# Mutating a nanobody against the chaperone Skp

The target is the bacterial molecular chaperone Skp: MRSALLVAFGVFVLAQSAQAEELKVGYVDMARALNEVEEGKAARAKLESDFKNKQKELDGMQNQLKAKQAEFEKRKAMMKEDVRDAKLEEMQRDFLELQQTYARLQQELLGEREKLTMSIAGRITKIVDKIGDRDAYHIILNIGDTVLYYKRHQDITDDVVKMYNSQHGKK

The starting nanobody, numbered sequentially rather than by an antibody scheme: QVQLQESGGGLVQAGGSLRLSCAASGSISSFSIITWYRQAPGKQREWVATMLWDGSTYYASSVEGRFTLSRDNAKNTVYLQMNSLKPEDTAVYYCNLMQLPGNYWGQGTQVTVSS

This is the structural model for those sequences.
Amino acid sequence: MRSALLVAFGVFVLAQSAQAEELKVGYVDMARALNEVEEGKAARAKLESDFKNKQKELDGMQNQLKAKQAEFEKRKAMMKEDVRDAKLEEMQRDFLELQQTYARLQQELLGEREKLTMSIAGRITKIVDKIGDRDAYHIILNIGDTVLYYKRHQDITDDVVKMYNSQHGKK
Amino acid sequence: QVQLQESGGGLVQAGGSLRLSCAASGSISSFSIITWYRQAPGKQREWVATMLWDGSTYYASSVEGRFTLSRDNAKNTVYLQMNSLKPEDTAVYYCNLMQLPGNYWGQGTQVTVSS
Repeated sequence: MRSALLVAFGVFVLAQSAQAEELKVGYVDMARALNEVEEGKAARAKLESDFKNKQKELDGMQNQLKAKQAEFEKRKAMMKEDVRDAKLEEMQRDFLELQQTYARLQQELLGEREKLTMSIAGRITKIVDKIGDRDAYHIILNIGDTVLYYKRHQDITDDVVKMYNSQHGKK
Repeated sequence: QVQLQESGGGLVQAGGSLRLSCAASGSISSFSIITWYRQAPGKQREWVATMLWDGSTYYASSVEGRFTLSRDNAKNTVYLQMNSLKPEDTAVYYCNLMQLPGNYWGQGTQVTVSS
């Protein structure tokens, strides 16, 4: 009878052993978050519209040059050789202007895409920091090609998108 | 990126013929301008021939009727057929390709016409 009480006391002592804190890891799909936030959808729509407008501008310049060549063909028989050769040189300069405009418009589109992507990614990173602090994550990792497995509850991407949209809206 | 390489130059007697080739390392666009220039020693570079995007060809008066510009898109190659060559045709001949996105030059090929 007295030996059972000592064993029960020993069990209480063992039950008070320290417990180690479990490592809390989260995952975010940055590419998906960029595409799914409402500002990301708006940015893609703007980039698509800007691309179409730039393509229309280039098509207009190309059509003007083709029309200039067609007019030259109609009138070349009445031109003196020096006037004809000057018109050919003018068309080469106009083609150079088309090449320069093409390069400029491509650079503008790339710069716009970079600026919008960096702005949104920066805001997503701040949202990830807030969730990490709020939910006591030790680390939050981007889901890349090297992540073969993670549990669904460790994926914070939907929470990131929801918090992003609540803070930044659809404006 | 397109690289151009001229070939077919050399020494020929007056009245002879040469065919210059300009080989492109990539496709030649259907919307392009192809031009041959030449430069004799101590002279400014001279326009020789131009092909516009519709295939129409134009020649300097000094070569018209003697030179023929053509292209073979399957081979990505432009040709300048030079007939009835004269000593004044002696020069380095350069090929130029203008297309989107770029403007490309070959390094040139020497043509020498002896009397």

All structures here are computer-generated, and all effects on binding are predicted from them rather than measured.

## L to F at position 52

When L to F at position 52 is applied, binding is predicted to strengthen. In the binder's CDR2 loop, L52 rests against target Q69. F52 keeps that contact and also reaches target L88 and M91, so the larger ring probably helps by covering hydrophobic surface that leucine misses. Binder S56 also gains a hydrogen bond to target Q69. This mutant becomes the incumbent, the design on which further mutations are made.

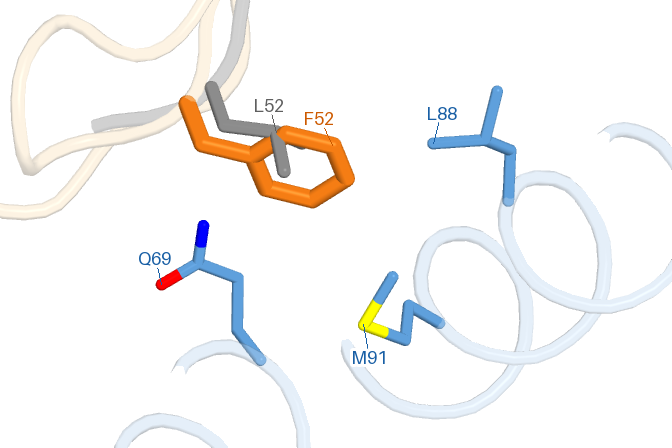
L to F at position 52, with the old side chain in gray, the new one in orange, and target Q69, L88 and M91 in blue. Each close-up shows one of several predicted models, with close polar atoms joined by dashes; only those that persist from model to model count as bonds in the text.

## F to I at position 31, T to S at position 35

Honestly, this double mutant looks like a large step backward in predicted binding. In CDR1, F31 lies against target Q62, K66, F95 and L98, whereas I31 loses the hydrophobic F95 and L98. S35 only grazes target Q92, with which T35 forms a hydrogen bond, and binder I33 loses Q92 too. New hydrogen bonds elsewhere, to target K76 and Q99, apparently cannot compensate. Either mutation could be responsible, and neither is kept.

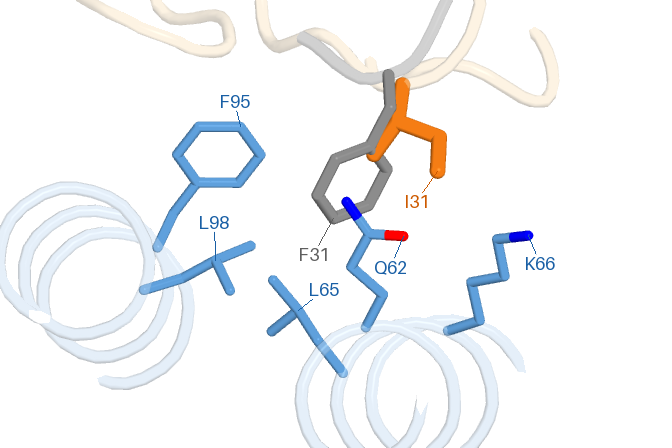
F to I at position 31, with target Q62, L65, K66, F95 and L98.

## W to L at position 53, N to Q at position 103

This variant is expected to bind far less tightly than the incumbent. Binder W53 spreads across target L65, K66, Q69 and F95, while N103 in CDR3 only brushes target Q99. The mutant cannot be placed reliably on Skp. Losing the broad tryptophan ring is a plausible cause, but the mutations are not tested separately. Both are dropped.

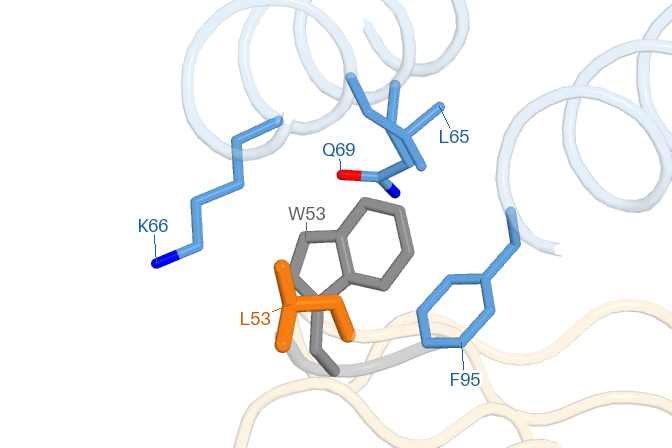
W to L at position 53, laid onto the incumbent's pose beside target L65, K66, Q69 and F95.

## S to N at position 32, N to T at position 103

Incorporating these two mutations is predicted to boost affinity. Binder N32, like the serine before it, hardly meets target F95. T103, however, turns a glancing contact with target Q99 into a hydrogen bond, while binder I33 slips off target Q92. The threonine hydroxyl may be better placed for the glutamine's amide, though the credit belongs to the pair. Both join F52 in the new incumbent.

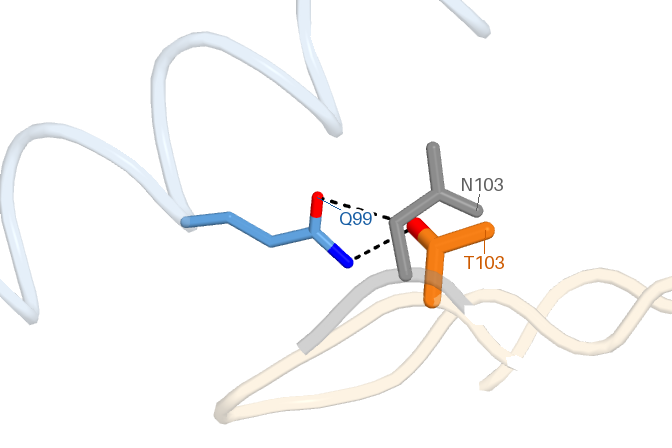
N to T at position 103, with target Q99.

## F to Q at position 52

What is modeled here is F to Q at position 52, and it appears to impair binding severely. The incumbent's ring sits against target Q69, L88 and M91, but with glutamine no dependable binding arrangement emerges. A flexible, polar amide is probably a poor cover for leucine and methionine. F52 stays.

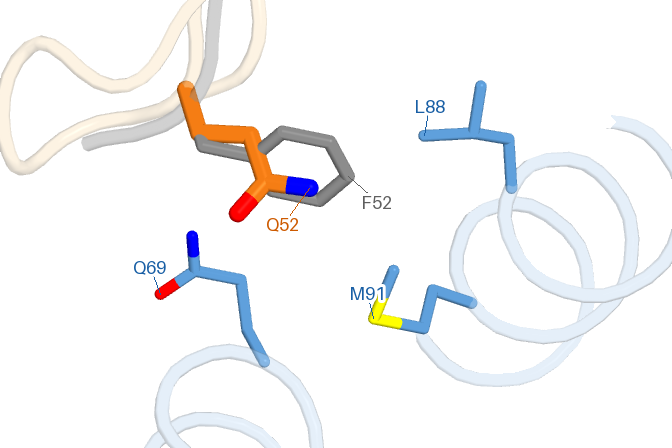
F to Q at position 52, laid onto the incumbent's pose beside target Q69, L88 and M91.

## Y to M at position 58

For Y to M at position 58, predicted affinity is far lower than the incumbent's. Y58, in CDR2, leans on target F72, K76 and L88 and forms a hydrogen bond with target E73. The mutant docks differently, putting M58 against target L65, M91 and F95. Methionine cannot replace the tyrosine hydroxyl, which may help hold the original arrangement. The mutation is discarded.

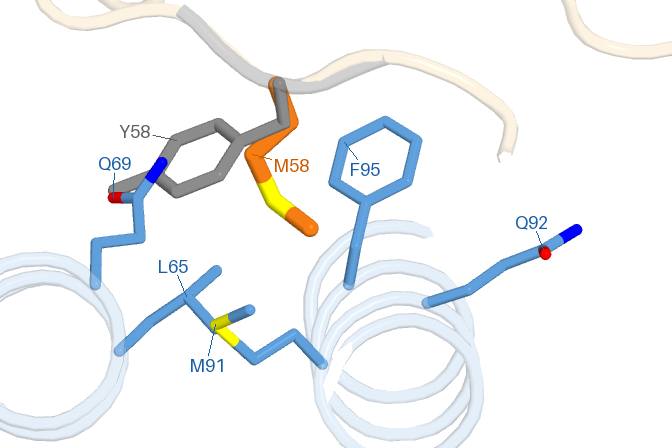
Y to M at position 58, with the old binder laid onto the new pose near target L65, M91 and F95.

## Y to F at position 58

When Y to F at position 58 is applied, modeled binding weakens sharply. Phenylalanine keeps the ring that meets target F72, K76 and L88 and lacks only the hydroxyl, yet the nanobody's placement becomes uncertain. This suggests that a ring alone is insufficient beside the charged target residues E73 and K76. The incumbent keeps Y58.

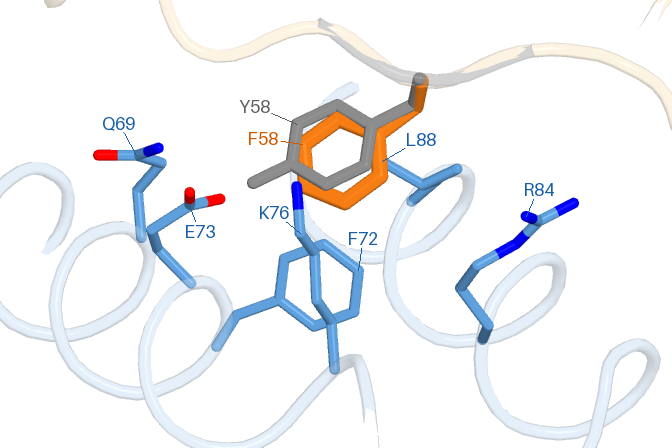
Y to F at position 58, laid onto the incumbent's pose near target F72, E73, K76 and L88.

## F to P at position 31, I to V at position 33

Frankly, the prediction for this mutant looks like a major setback. In the incumbent, F31 and I33 both press on target F95, and F31 also reaches target Q62, K66 and L98. The mutant yields no trustworthy complex to compare. Both replacements are smaller, and proline restricts the backbone, so lost packing or a distorted CDR1 could be at fault. Neither is carried forward.

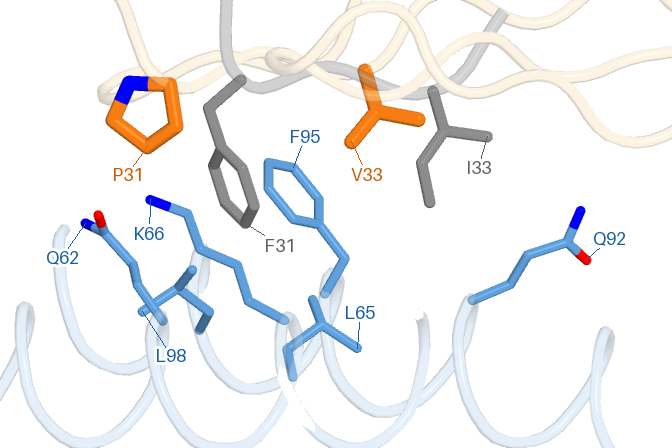
F to P at position 31 and I to V at position 33, with target Q62, K66, Q92, F95 and L98.

## Y to D at position 58

This variant is expected to bind about as well as the incumbent. Binder D58 still touches target F72 and L88. It loses tyrosine's hydrogen bond to target E73 and puts a like charge near that glutamate, but forms a salt bridge with target K76. Binder Y37 also gains a hydrogen bond to target Q92, and binder T57 a backbone hydrogen bond to K76. Gains and penalties seem to cancel, and the incumbent stands.

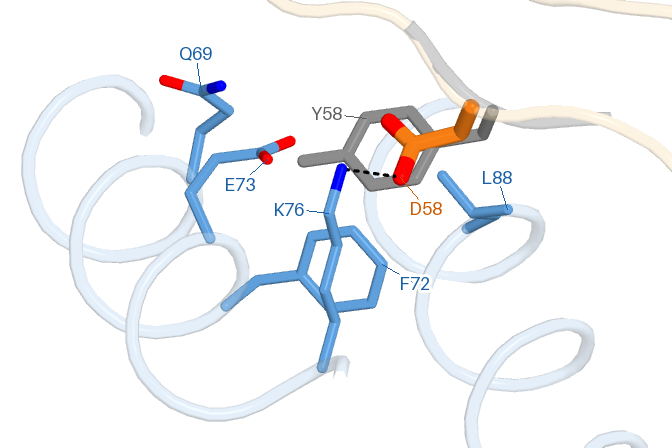
Y to D at position 58, with target Q69, F72, E73, K76 and L88.

## F to Y at position 31, S to A at position 56

Incorporating this pair is predicted to reduce affinity. Binder Y31 keeps the contacts of F31. A56, in CDR2, loses serine's hydrogen bond to target Q69, although binder Y58 picks up a bond to that residue. The cost could come from removing the hydroxyl at 56 or from adding one at 31, near hydrophobic target F95 and L98. Both mutations are set aside.

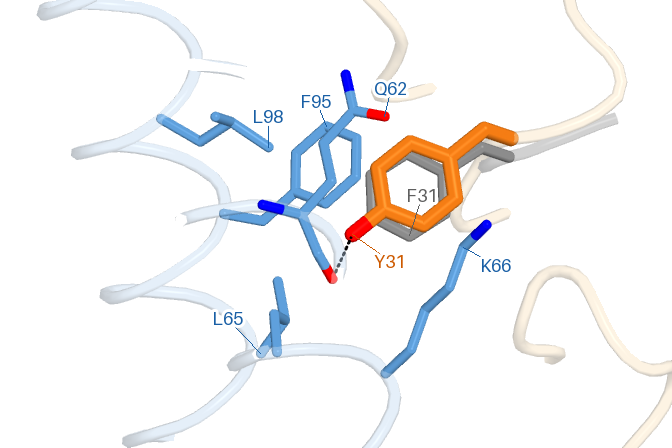
F to Y at position 31, with target Q62, L65, K66, F95 and L98.

## F to L at position 52

Modeled here is a return to leucine at position 52, and it appears to impair binding greatly. The nanobody shifts, L52 meets target Q62 instead of Q69, L88 and M91, and binder T35 loses its hydrogen bond to target Q92. This supports an anchoring role for the ring, though the contacts do not explain why leucine sits differently here than in the starting design. F52 is retained.

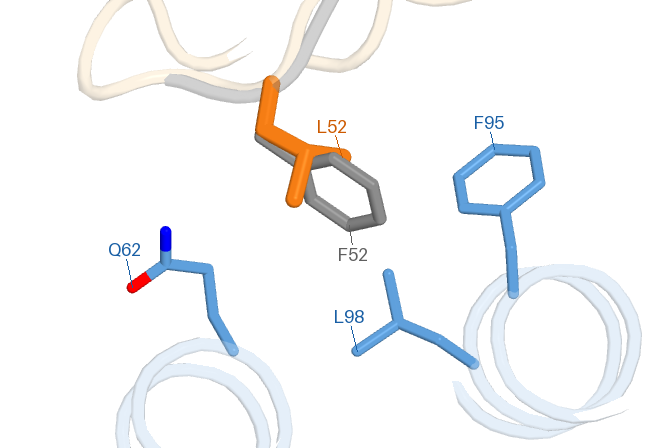
F to L at position 52, with the old binder laid onto the new pose near target Q62, F95 and L98.

## F to T at position 52, D to N at position 54

For this double mutant, computed affinity falls far below the incumbent's. Binder T52 and N54 both form hydrogen bonds with target Q62. Gone are the packing of F52 against target Q69, L88 and M91, the bond from D54 to target Q69, and the bond from binder T35 to target Q92. The new polar contacts seem a poor trade, and the pair is dropped.

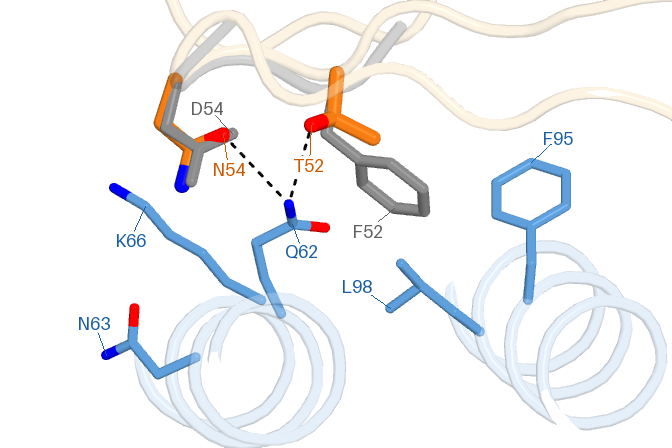
F to T at position 52 and D to N at position 54, with the old binder laid onto the new pose near target Q62, N63 and K66.

## D to N at position 54

When D to N at position 54 is applied alone, predicted binding stays about the same. N54 forms a hydrogen bond with target Q69 just as D54 does, and binder Y58 adds a bond to the same glutamine. The negative charge therefore seems dispensable, which points to position 52 as the likelier problem in the previous mutant. The incumbent keeps D54.

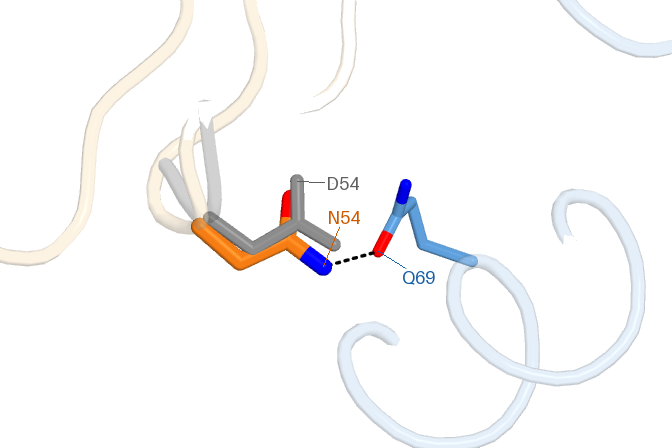
D to N at position 54, with target Q69.

## Y to W at position 58

Honestly, Y to W at position 58 looks like a big step backward in the model. Where tyrosine fits among target F72, E73, K76 and L88, tryptophan leaves the nanobody without a convincing placement. Its ring may be too bulky, or its NH badly positioned to stand in for the hydroxyl. Y58 remains.

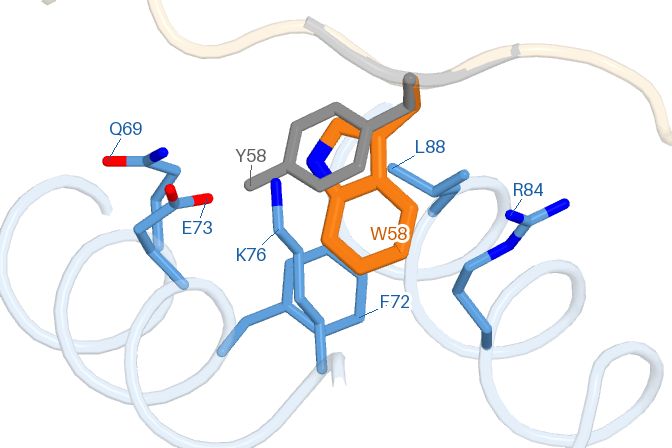
Y to W at position 58, laid onto the incumbent's pose near target F72, E73, K76 and L88.

## W to G at position 53, L to K at position 100

This variant is predicted to bind much less tightly than the incumbent. Binder G53 merely skims target F95, giving up the broad footprint of W53. In CDR3, L100 nestles against target L98, Q99 and Y102, whereas K100 meets target L96. The nanobody moves, pulling its F31 off target Q62 and K66 and its F52 off target Q69. Both mutations sacrifice a hydrophobic side chain, so either could drive the loss. Neither is kept.

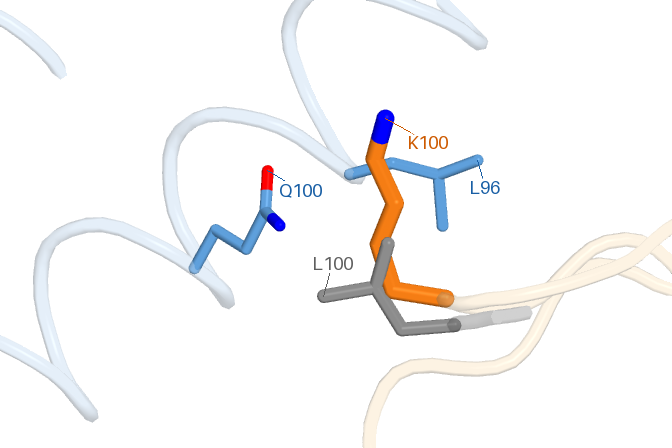
L to K at position 100, with the old binder laid onto the new pose near target L96 and Q100.

## D to A at position 54, Y to W at position 59

Incorporating these CDR2 mutations is expected to lower affinity. A54 loses the hydrogen bond to target Q69 and has no lasting contact with Skp. W59 preserves the bond to target R84, which runs through the backbone. Binder S56 and Y58 gain hydrogen bonds to target E73 and Q69 respectively, apparently without making up the difference. The missing polar group at 54 is a likely cause, but W59 cannot be cleared. The incumbent is unchanged.

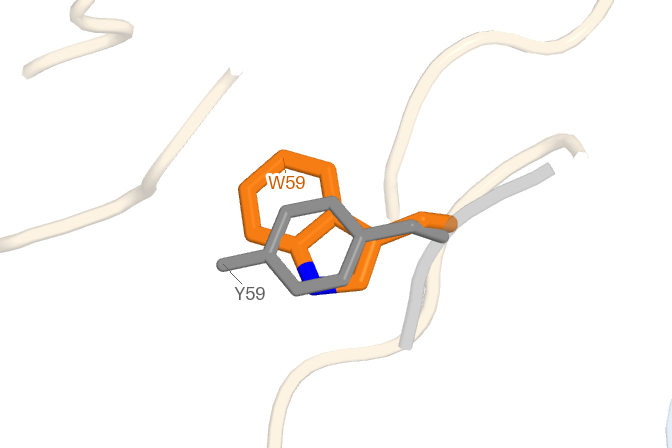
Y to W at position 59, with no target residue close enough to be drawn.

## The final design

The best design overall carries L to F at position 52, S to N at position 32 and N to T at position 103. It is predicted to bind far better than the starting nanobody, with moderate confidence in the modeled interface.

Its sequence: QVQLQESGGGLVQAGGSLRLSCAASGSISSFNIITWYRQAPGKQREWVATMFWDGSTYYASSVEGRFTLSRDNAKNTVYLQMNSLKPEDTAVYYCNLMQLPGTYWGQGTQVTVSS

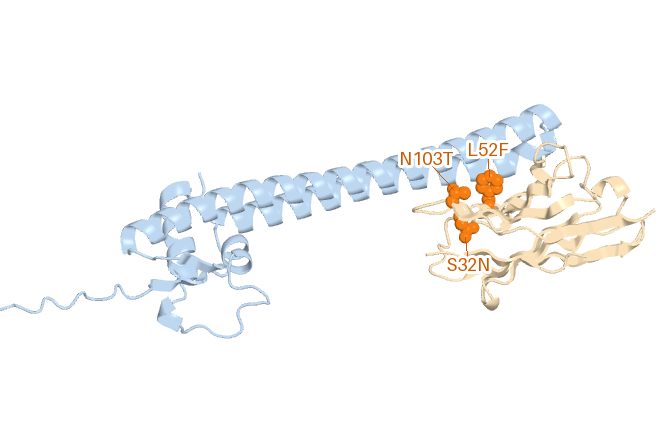
The final complex, with Skp in pale blue, the nanobody in pale orange and the side chains that differ from the start as orange spheres.

## What Skp wants from a binder

The predictions favor large hydrophobic side chains along this helical surface. Binder F52 is the clearest case, covering target L88 and M91 where leucine and glutamine fare much worse. Binder F31 and W53 gather around target F95, and binder L100 meets target L98 and Y102. These also look worth keeping, although the evidence comes only from double mutants.

Polar partners are favored too. Binder position 58 seems to need a group that engages target E73 or K76, as tyrosine and aspartate do. Aspartate or asparagine at 54 serves target Q69 about equally. Paired mutations suggest keeping the hydroxyls of binder T35, S56 and T103 for target Q92, Q69 and Q99 respectively, with binder N32 accompanying T103.

The predictions argue against shrinking the binder's aromatic anchors, trading its hydrogen-bonding side chains for alanine, or placing phenylalanine, methionine or tryptophan at position 58.